Designing an antibody against a Phytophthora RxLR effector

The surface this binder covers is a set of helices and connecting loops on an RxLR effector protein from the plant pathogen Phytophthora parasitica. It mixes aromatic and aliphatic side chains with charged ones of both signs. The binder is an antibody Fv, made of heavy (HC) and light (LC) chain variable domains. All structures and outcomes here are computer predictions of how the proteins fit together, not measurements.

Target sequence: MVKKGKATVSTKVRDMVLWKEYQKTIGKKFTDLQITEAWLRDGRTLDDVFDRWIRLDKSPKQAAKNLVAYGTTPGQLYNVLRNRNMNLREMRPIWQSVGMSDSQLRTIRLKLQG

Starting binder: VH: EVQLQESGPGLVQPSQSLSITCTVSGFSLTKAFMHWVRQSPGKGLEWLGVIGAFGLESYNAAFISRLSISKDNSKSQVFFKMNSLQTNDTAIYFCVREQILGSYHRYWGQGTLVTVSA VL: DVLMTQTPLSLPVSLGDQASISCRSSQTLSSGNRVSNLEWYLQKPGQSPKLLIYKVSNRFSGVPDRFSGSGSGTDFTLKISRVEAADLGVYYCFQFLLLRGTFGGGTKLEIK

The predicted pose of the binder on its target:
Amino acid sequence: MVKKGKATVSTKVRDMVLWKEYQKTIGKKFTDLQITEAWLRDGRTLDDVFDRWIRLDKSPKQAAKNLVAYGTTPGQLYNVLRNRNMNLREMRPIWQSVGMSDSQLRTIRLKLQG
Amino acid sequence: EVQLQESGPGLVQPSQSLSITCTVSGFSLTKAFMHWVRQSPGKGLEWLGVIGAFGLESYNAAFISRLSISKDNSKSQVFFKMNSLQTNDTAIYFCVREQILGSYHRYWGQGTLVTVSA
Amino acid sequence: DVLMTQTPLSLPVSLGDQASISCRSSQTLSSGNRVSNLEWYLQKPGQSPKLLIYKVSNRFSGVPDRFSGSGSGTDFTLKISRVEAADLGVYYCFQFLLLRGTFGGGTKLEIK
Repeated sequence: MVKKGKATVSTKVRDMVLWKEYQKTIGKKFTDLQITEAWLRDGRTLDDVFDRWIRLDKSPKQAAKNLVAYGTTPGQLYNVLRNRNMNLREMRPIWQSVGMSDSQLRTIRLKLQG
Repeated sequence: EVQLQESGPGLVQPSQSLSITCTVSGFSLTKAFMHWVRQSPGKGLEWLGVIGAFGLESYNAAFISRLSISKDNSKSQVFFKMNSLQTNDTAIYFCVREQILGSYHRYWGQGTLVTVSA
Repeated sequence: DVLMTQTPLSLPVSLGDQASISCRSSQTLSSGNRVSNLEWYLQKPGQSPKLLIYKVSNRFSGVPDRFSGSGSGTDFTLKISRVEAADLGVYYCFQFLLLRGTFGGGTKLEIK
């Protein structure tokens, strides 16, 4: 479950077309973080936003980086990764890439499996 | 304590530009959406636009050609600039804080009256 | 942009009456994985608007339980079970979808 194939045109995130038109209108490109912010403000879950980045061919590390930069907590990130059926070996590279410690991961896993 | 204070020119002549500064305290602009709203006797409340915690801008379609919103996080200031004012732009202009995570809160400034008159 | 049509424009009541205010959107605010960002505000004379209800039905902190919000899709309602003098003023609905907001036209709640 860790790796996914490339998203096809049929799995493309529909509201990205609207935002590309809007970017042209204002003369600015939106960063990944700004798009993440917009999706979450529009009422989407962390899980949905993570999956949207994967469908747009971002790596799990980059998708996690976008959520954490927005302010996602270590516990919230753990749940997103666990909901994708990742084991600790699959989680750790992603976890470390966003600057979170292995001891945090162990503590959160013990608390939530408890 | 969260505080928002709008500071604007009060009186503007037609065809001139309007600049309003919203100065905030008690929170970080890096953790808030900052909206601009105006209120006029004829039209009630009108949403004008927003700047996100990370600088994403979005505008009411009727205003996008003449409105820009920006901010300076280090000065805790949000800037509103609208060009080509006409008399029907006379209104009370508000900045409004929306918190991006945590408890759901909306904090309104007291507003600043802008009169457009020759 | 989403158009919000609010009715009635004026709602005369006696104190103690139930009041009901309607807001209709030009497109659905409820779909799939999306939480509807529909809010209700009360504005009293000389004051900034104050949040009453967020995300359709959640009362903001300190709002009395005589206020309730409901609805889905394009149709939303604010109800006040027993109107008090403190409830008089202008009510606005507000939606925020794809980073673009729209207020309804307002409903003045006033004494007969």

Numbering runs sequentially along each chain rather than following an antibody scheme. Each candidate is compared with the parent, the best design so far, which at first is the starting binder.

Problem: What does LC R100→L, in CDR-L3, do to predicted binding?

Solution: It scores below the parent. LC R100 rests against target Y22, whereas the leucine version cannot be placed on the target with confidence. Arginine's length and flat, charged tip may suit an aromatic ring better than a short, branched side chain does.

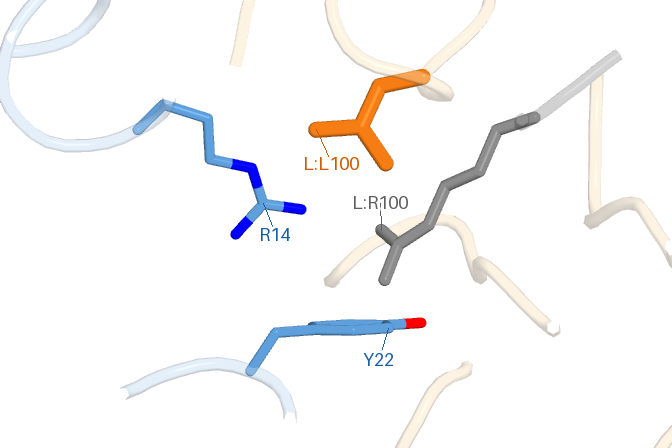
LC R100→L near target R14 and Y22, with the old side chain in gray, the new one in orange and target residues in blue. Only one of the repeated predictions is pictured each time, with dashes for its possible hydrogen bonds; the text goes by what most predictions agree on, which may be fewer bonds.

Problem: How does HC Y59→I fare in CDR-H2?

Solution: The edit is predicted to weaken binding. HC Y59 packs against target I26 and hydrogen bonds through its backbone to target Y22. Isoleucine is hydrophobic but lacks tyrosine's shape and reach. It yields no reliable complex, so which contact suffers is unclear.

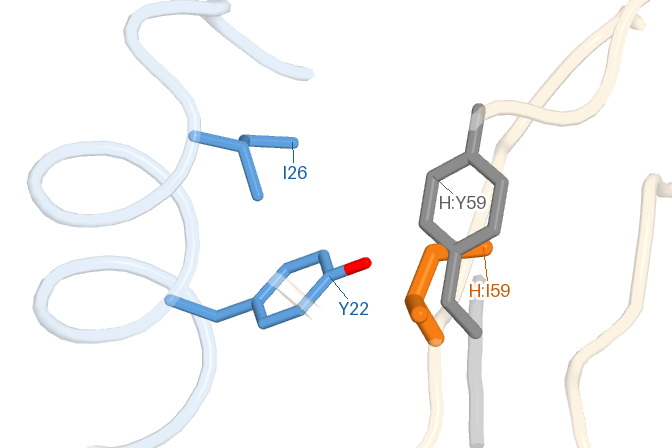
HC Y59→I beside target Y22 and I26.

Problem: What about HC Y59→F, which keeps the ring and drops the hydroxyl?

Solution: This also scores below the parent, and its placement is uncertain. Phenylalanine could in principle preserve both the packing on target I26 and the backbone bond. The hydroxyl seems to matter, although the parent's contacts do not show why.

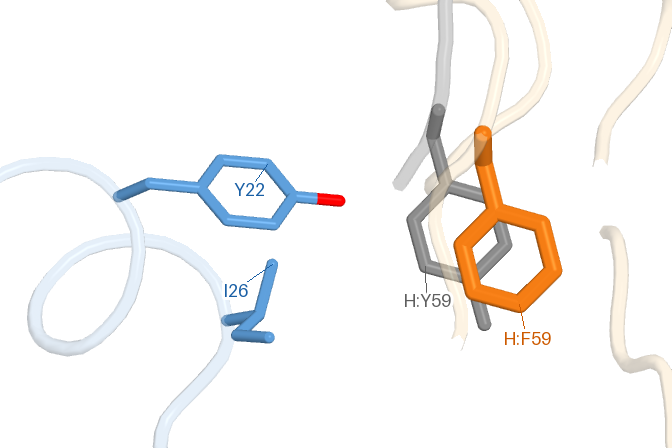
HC Y59→F with target Y22 and I26.

Problem: How does a negative charge there, HC Y59→D, compare?

Solution: Predicted binding weakens, and no dependable pose emerges. Aspartate is short and strongly hydrated, so it is probably a poor substitute for a ring lying against the hydrophobic target I26.

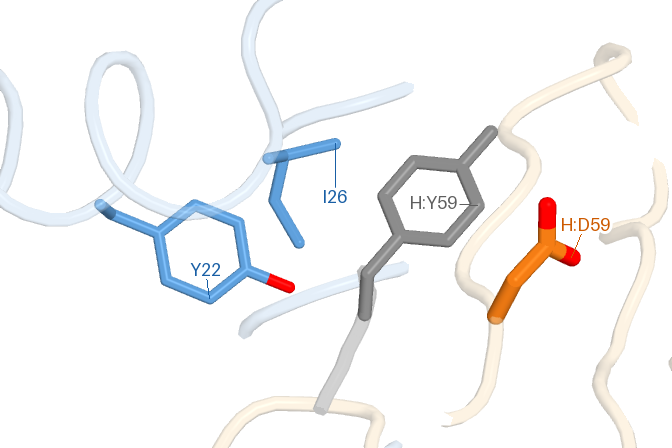
HC Y59→D next to target Y22 and I26.

Problem: What follows from HC Y104→W, a larger ring in CDR-H3?

Solution: The candidate scores about level with the parent and is not kept. The tyrosine only grazes target R41, and the tryptophan makes no consistent target contact. Elsewhere, LC R34 gains packing on target R44, while HC I64 leaves target T25 and LC V35 loses its packing on target G43. This position appears peripheral.

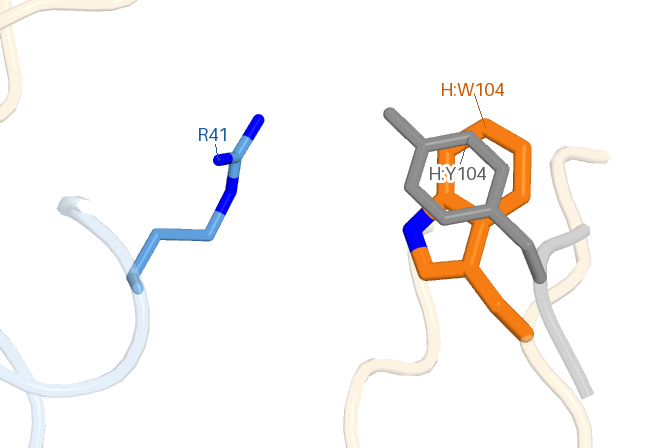
HC Y104→W and target R41.

Problem: Does HC I100→Y, also in CDR-H3, shift the prediction?

Solution: Predicted binding is essentially unchanged, so the parent stays. Both side chains pack on target Y70. A hydrogen bond from the binder's backbone to that residue gives way to one from the new tyrosine to its backbone. HC L101 stops packing on target G71, and LC V35 on target G43. The larger residue seems to trade contacts without a net gain.

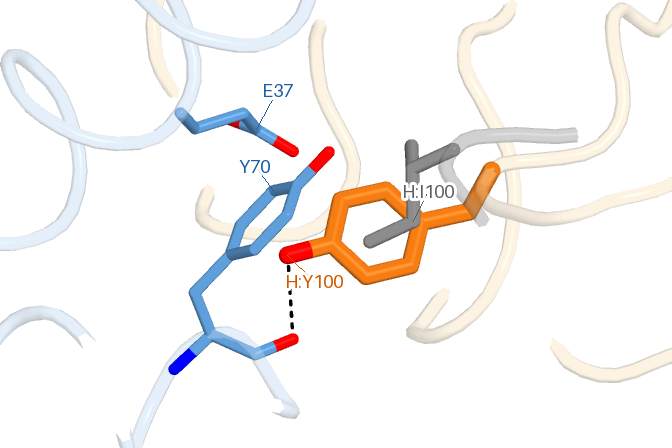
HC I100→Y with target E37 and Y70.

Problem: What is the effect of HC E57→L in CDR-H2?

Solution: It scores far below the parent. HC E57 lies against target K28 and forms a salt bridge with it. Leucine cannot pair with that charge, and the modelled complex becomes unreliable, suggesting that the bridge helps position the loop.

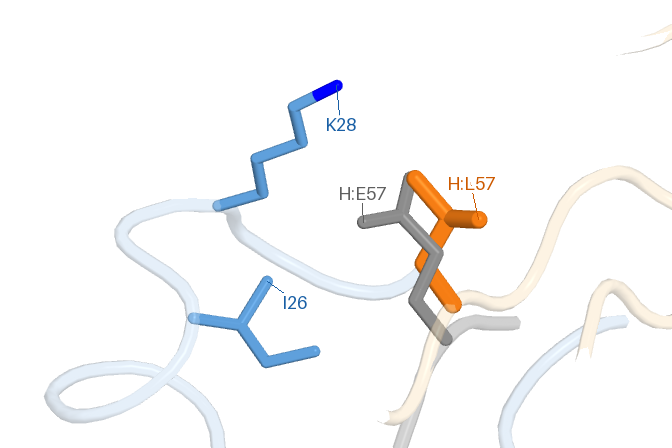
HC E57→L near target I26 and K28.

Problem: What happens with HC Y59→G, which removes the side chain entirely?

Solution: The edit is predicted to weaken binding greatly, and the binder has no well-defined placement. Glycine leaves nothing to pack on target I26. Its flexibility may also loosen the backbone that bonds to target Y22.

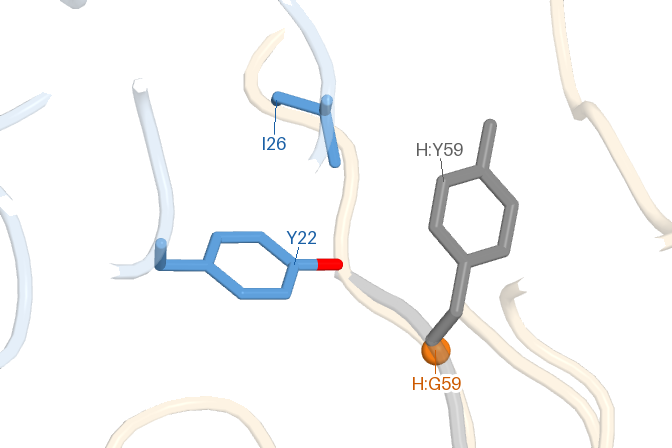
HC Y59→G, laid onto the earlier design's pose, with target Y22 and I26.

Problem: And where does HC Y59→L land?

Solution: It scores below the parent, again without a trustworthy pose. Leucine could offer target I26 a hydrophobic partner, yet like isoleucine and phenylalanine it falls short. The site seems to favor tyrosine's particular combination of ring and hydroxyl.

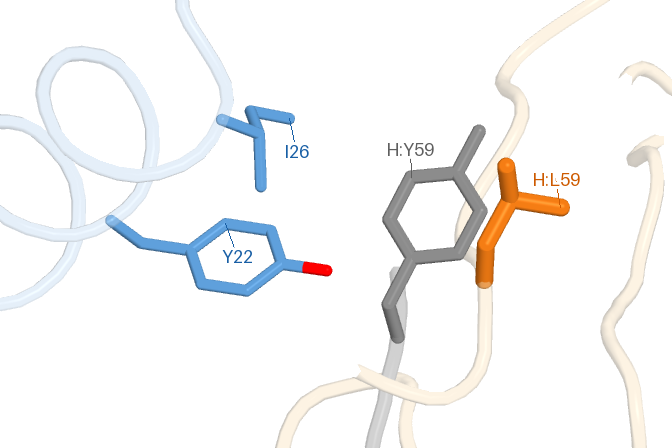
HC Y59→L alongside target Y22 and I26.

Problem: How does HC G102→N in CDR-H3 compare with the parent?

Solution: It is predicted to strengthen binding and becomes the new parent. The glycine has no lasting target contact, while the asparagine just reaches target Q76. LC V35 loses its packing on target G43. Amide side chains can hydrogen bond to each other, but so light a touch hardly explains the gain. Replacing glycine may also steady the loop.

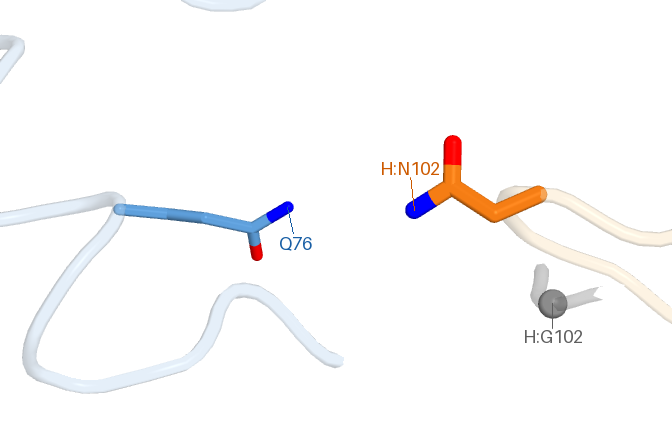
HC G102→N and target Q76.

Problem: With HC N102 in place, what does LC F96→E do in CDR-L3?

Solution: This candidate scores far below the parent. LC F96 packs against target R41, and the glutamate version gives no credible pose. An acid might seem a natural partner for arginine, but target R41 already pairs with HC E98, and the acidic target D42 is next door. Losing the ring and crowding negative charges may both be costly.

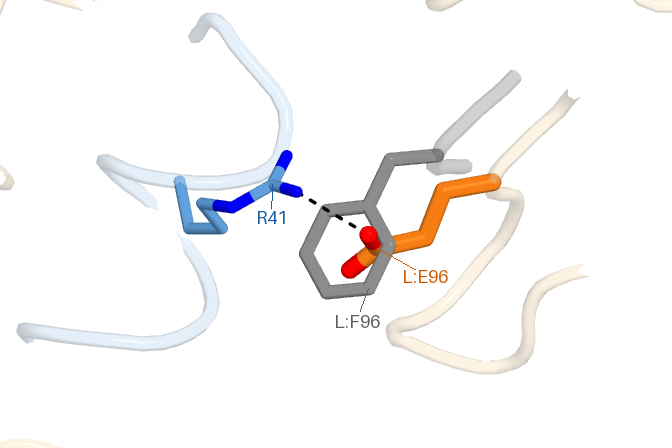
LC F96→E beside target R41.

Problem: What comes of HC L56→F in CDR-H2?

Solution: Predicted binding strengthens, and the edit is carried forward. The leucine packs on target F30, Q34 and A38. Phenylalanine keeps those partners and extends to target W19, Y22 and E37, while the backbones of HC G55 and F56 gain hydrogen bonds to target E37. LC L99 picks up packing on target D42, and LC R34 loses it on target G43. The ring probably fills an aromatic-lined hollow that leucine only partly occupies.

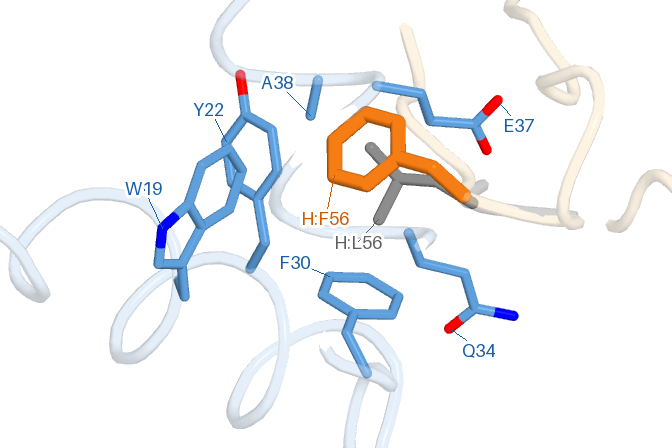
HC L56→F among target W19, Y22, F30, Q34, E37 and A38.

Problem: On a parent carrying HC N102 and F56, how does LC F96→Y fare?

Solution: It scores above the parent and takes its place. Tyrosine keeps the packing on target R41 and also reaches target D42. LC L99 gains a backbone hydrogen bond to target D42 but stops packing on target R41. LC R34 returns to target G43, and LC L98 leaves target L18. A neutral ring with a polar tip plausibly suits this pair of opposite charges.

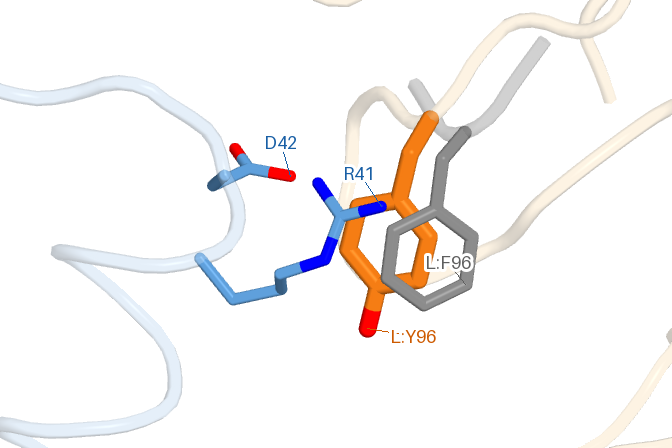
LC F96→Y with target R41 and D42.

Problem: What does LC Y96→R do at the same position?

Solution: A large weakening of binding is predicted. The arginine hydrogen bonds to the backbone of target R41, but brings its positive charge close to that residue's own and gives up tyrosine's packing. Backbone bonds from LC V35 to target G43 and from LC L99 to target D42 disappear, as does HC F54's packing on target Q34. Taken with the glutamate result, this suggests the site prefers an uncharged ring to either charge.

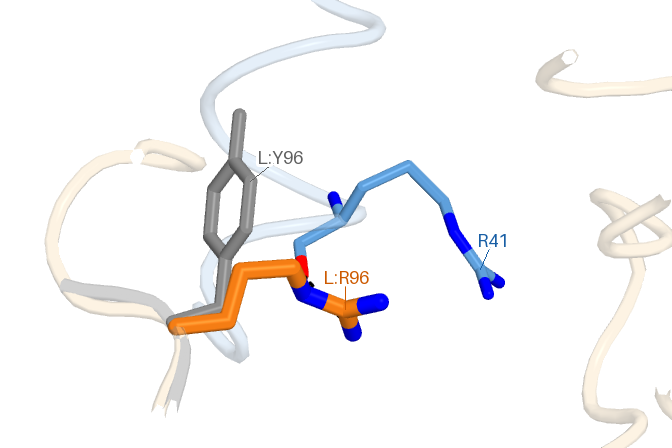
LC Y96→R near target R41, with the old binder laid onto the new pose.

Problem: What is the result of HC F54→I in CDR-H2?

Solution: It scores far below the parent. Phenylalanine packs on target L33, Q34, E37, A69 and Y70, with backbone hydrogen bonds to target Q34 and E37. Isoleucine retains all of this except the contact with target A69. That small difference does not fully explain so large a drop, though a flat ring may fit here more snugly than a branched side chain.

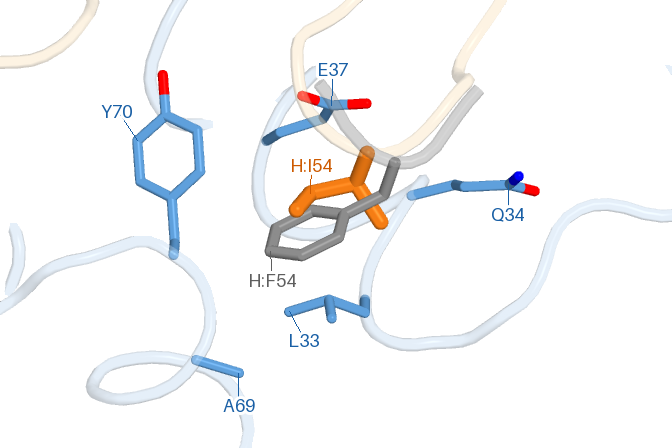
HC F54→I amid target L33, Q34, E37, A69 and Y70.

The best design overall carries HC L56→F + HC G102→N + LC F96→Y. It scores far above the starting binder, and its interface is predicted with confidence. In this complex, HC N102 forms a hydrogen bond with target Q76.

Final binder: VH: EVQLQESGPGLVQPSQSLSITCTVSGFSLTKAFMHWVRQSPGKGLEWLGVIGAFGFESYNAAFISRLSISKDNSKSQVFFKMNSLQTNDTAIYFCVREQILNSYHRYWGQGTLVTVSA VL: DVLMTQTPLSLPVSLGDQASISCRSSQTLSSGNRVSNLEWYLQKPGQSPKLLIYKVSNRFSGVPDRFSGSGSGTDFTLKISRVEAADLGVYYCFQYLLLRGTFGGGTKLEIK

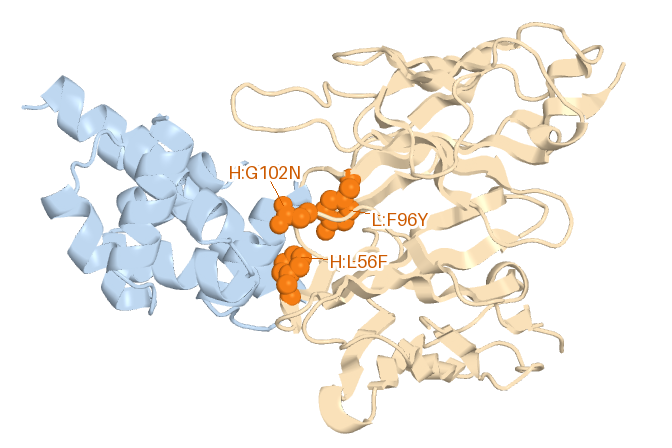
The whole final complex, with the target in pale blue, the binder in pale orange and side chains that differ from the start as orange spheres.

The predictions favor a CDR-H2 that presents aromatic rings to the target's helices: phenylalanine at HC 54 against target L33, A69 and Y70, phenylalanine at HC 56 among target W19, Y22 and F30, and tyrosine specifically at HC 59 against target I26. Between them, HC 57 is best left as a glutamate paired with target K28.

Around target R41 and D42, the predictions favor tyrosine at LC 96. The salt bridges from HC E98 to target R41 and from LC R34 to target D42 appear in both the starting and final designs, though neither residue is edited. Arginine is preferred to leucine at LC 100, and asparagine to glycine at HC 102, facing target Q76. Larger rings at HC 100 and 104 bring no predicted benefit. The edits to avoid are those that strip the CDR-H2 rings, remove the acid facing target K28, or put a charge of either sign at LC 96.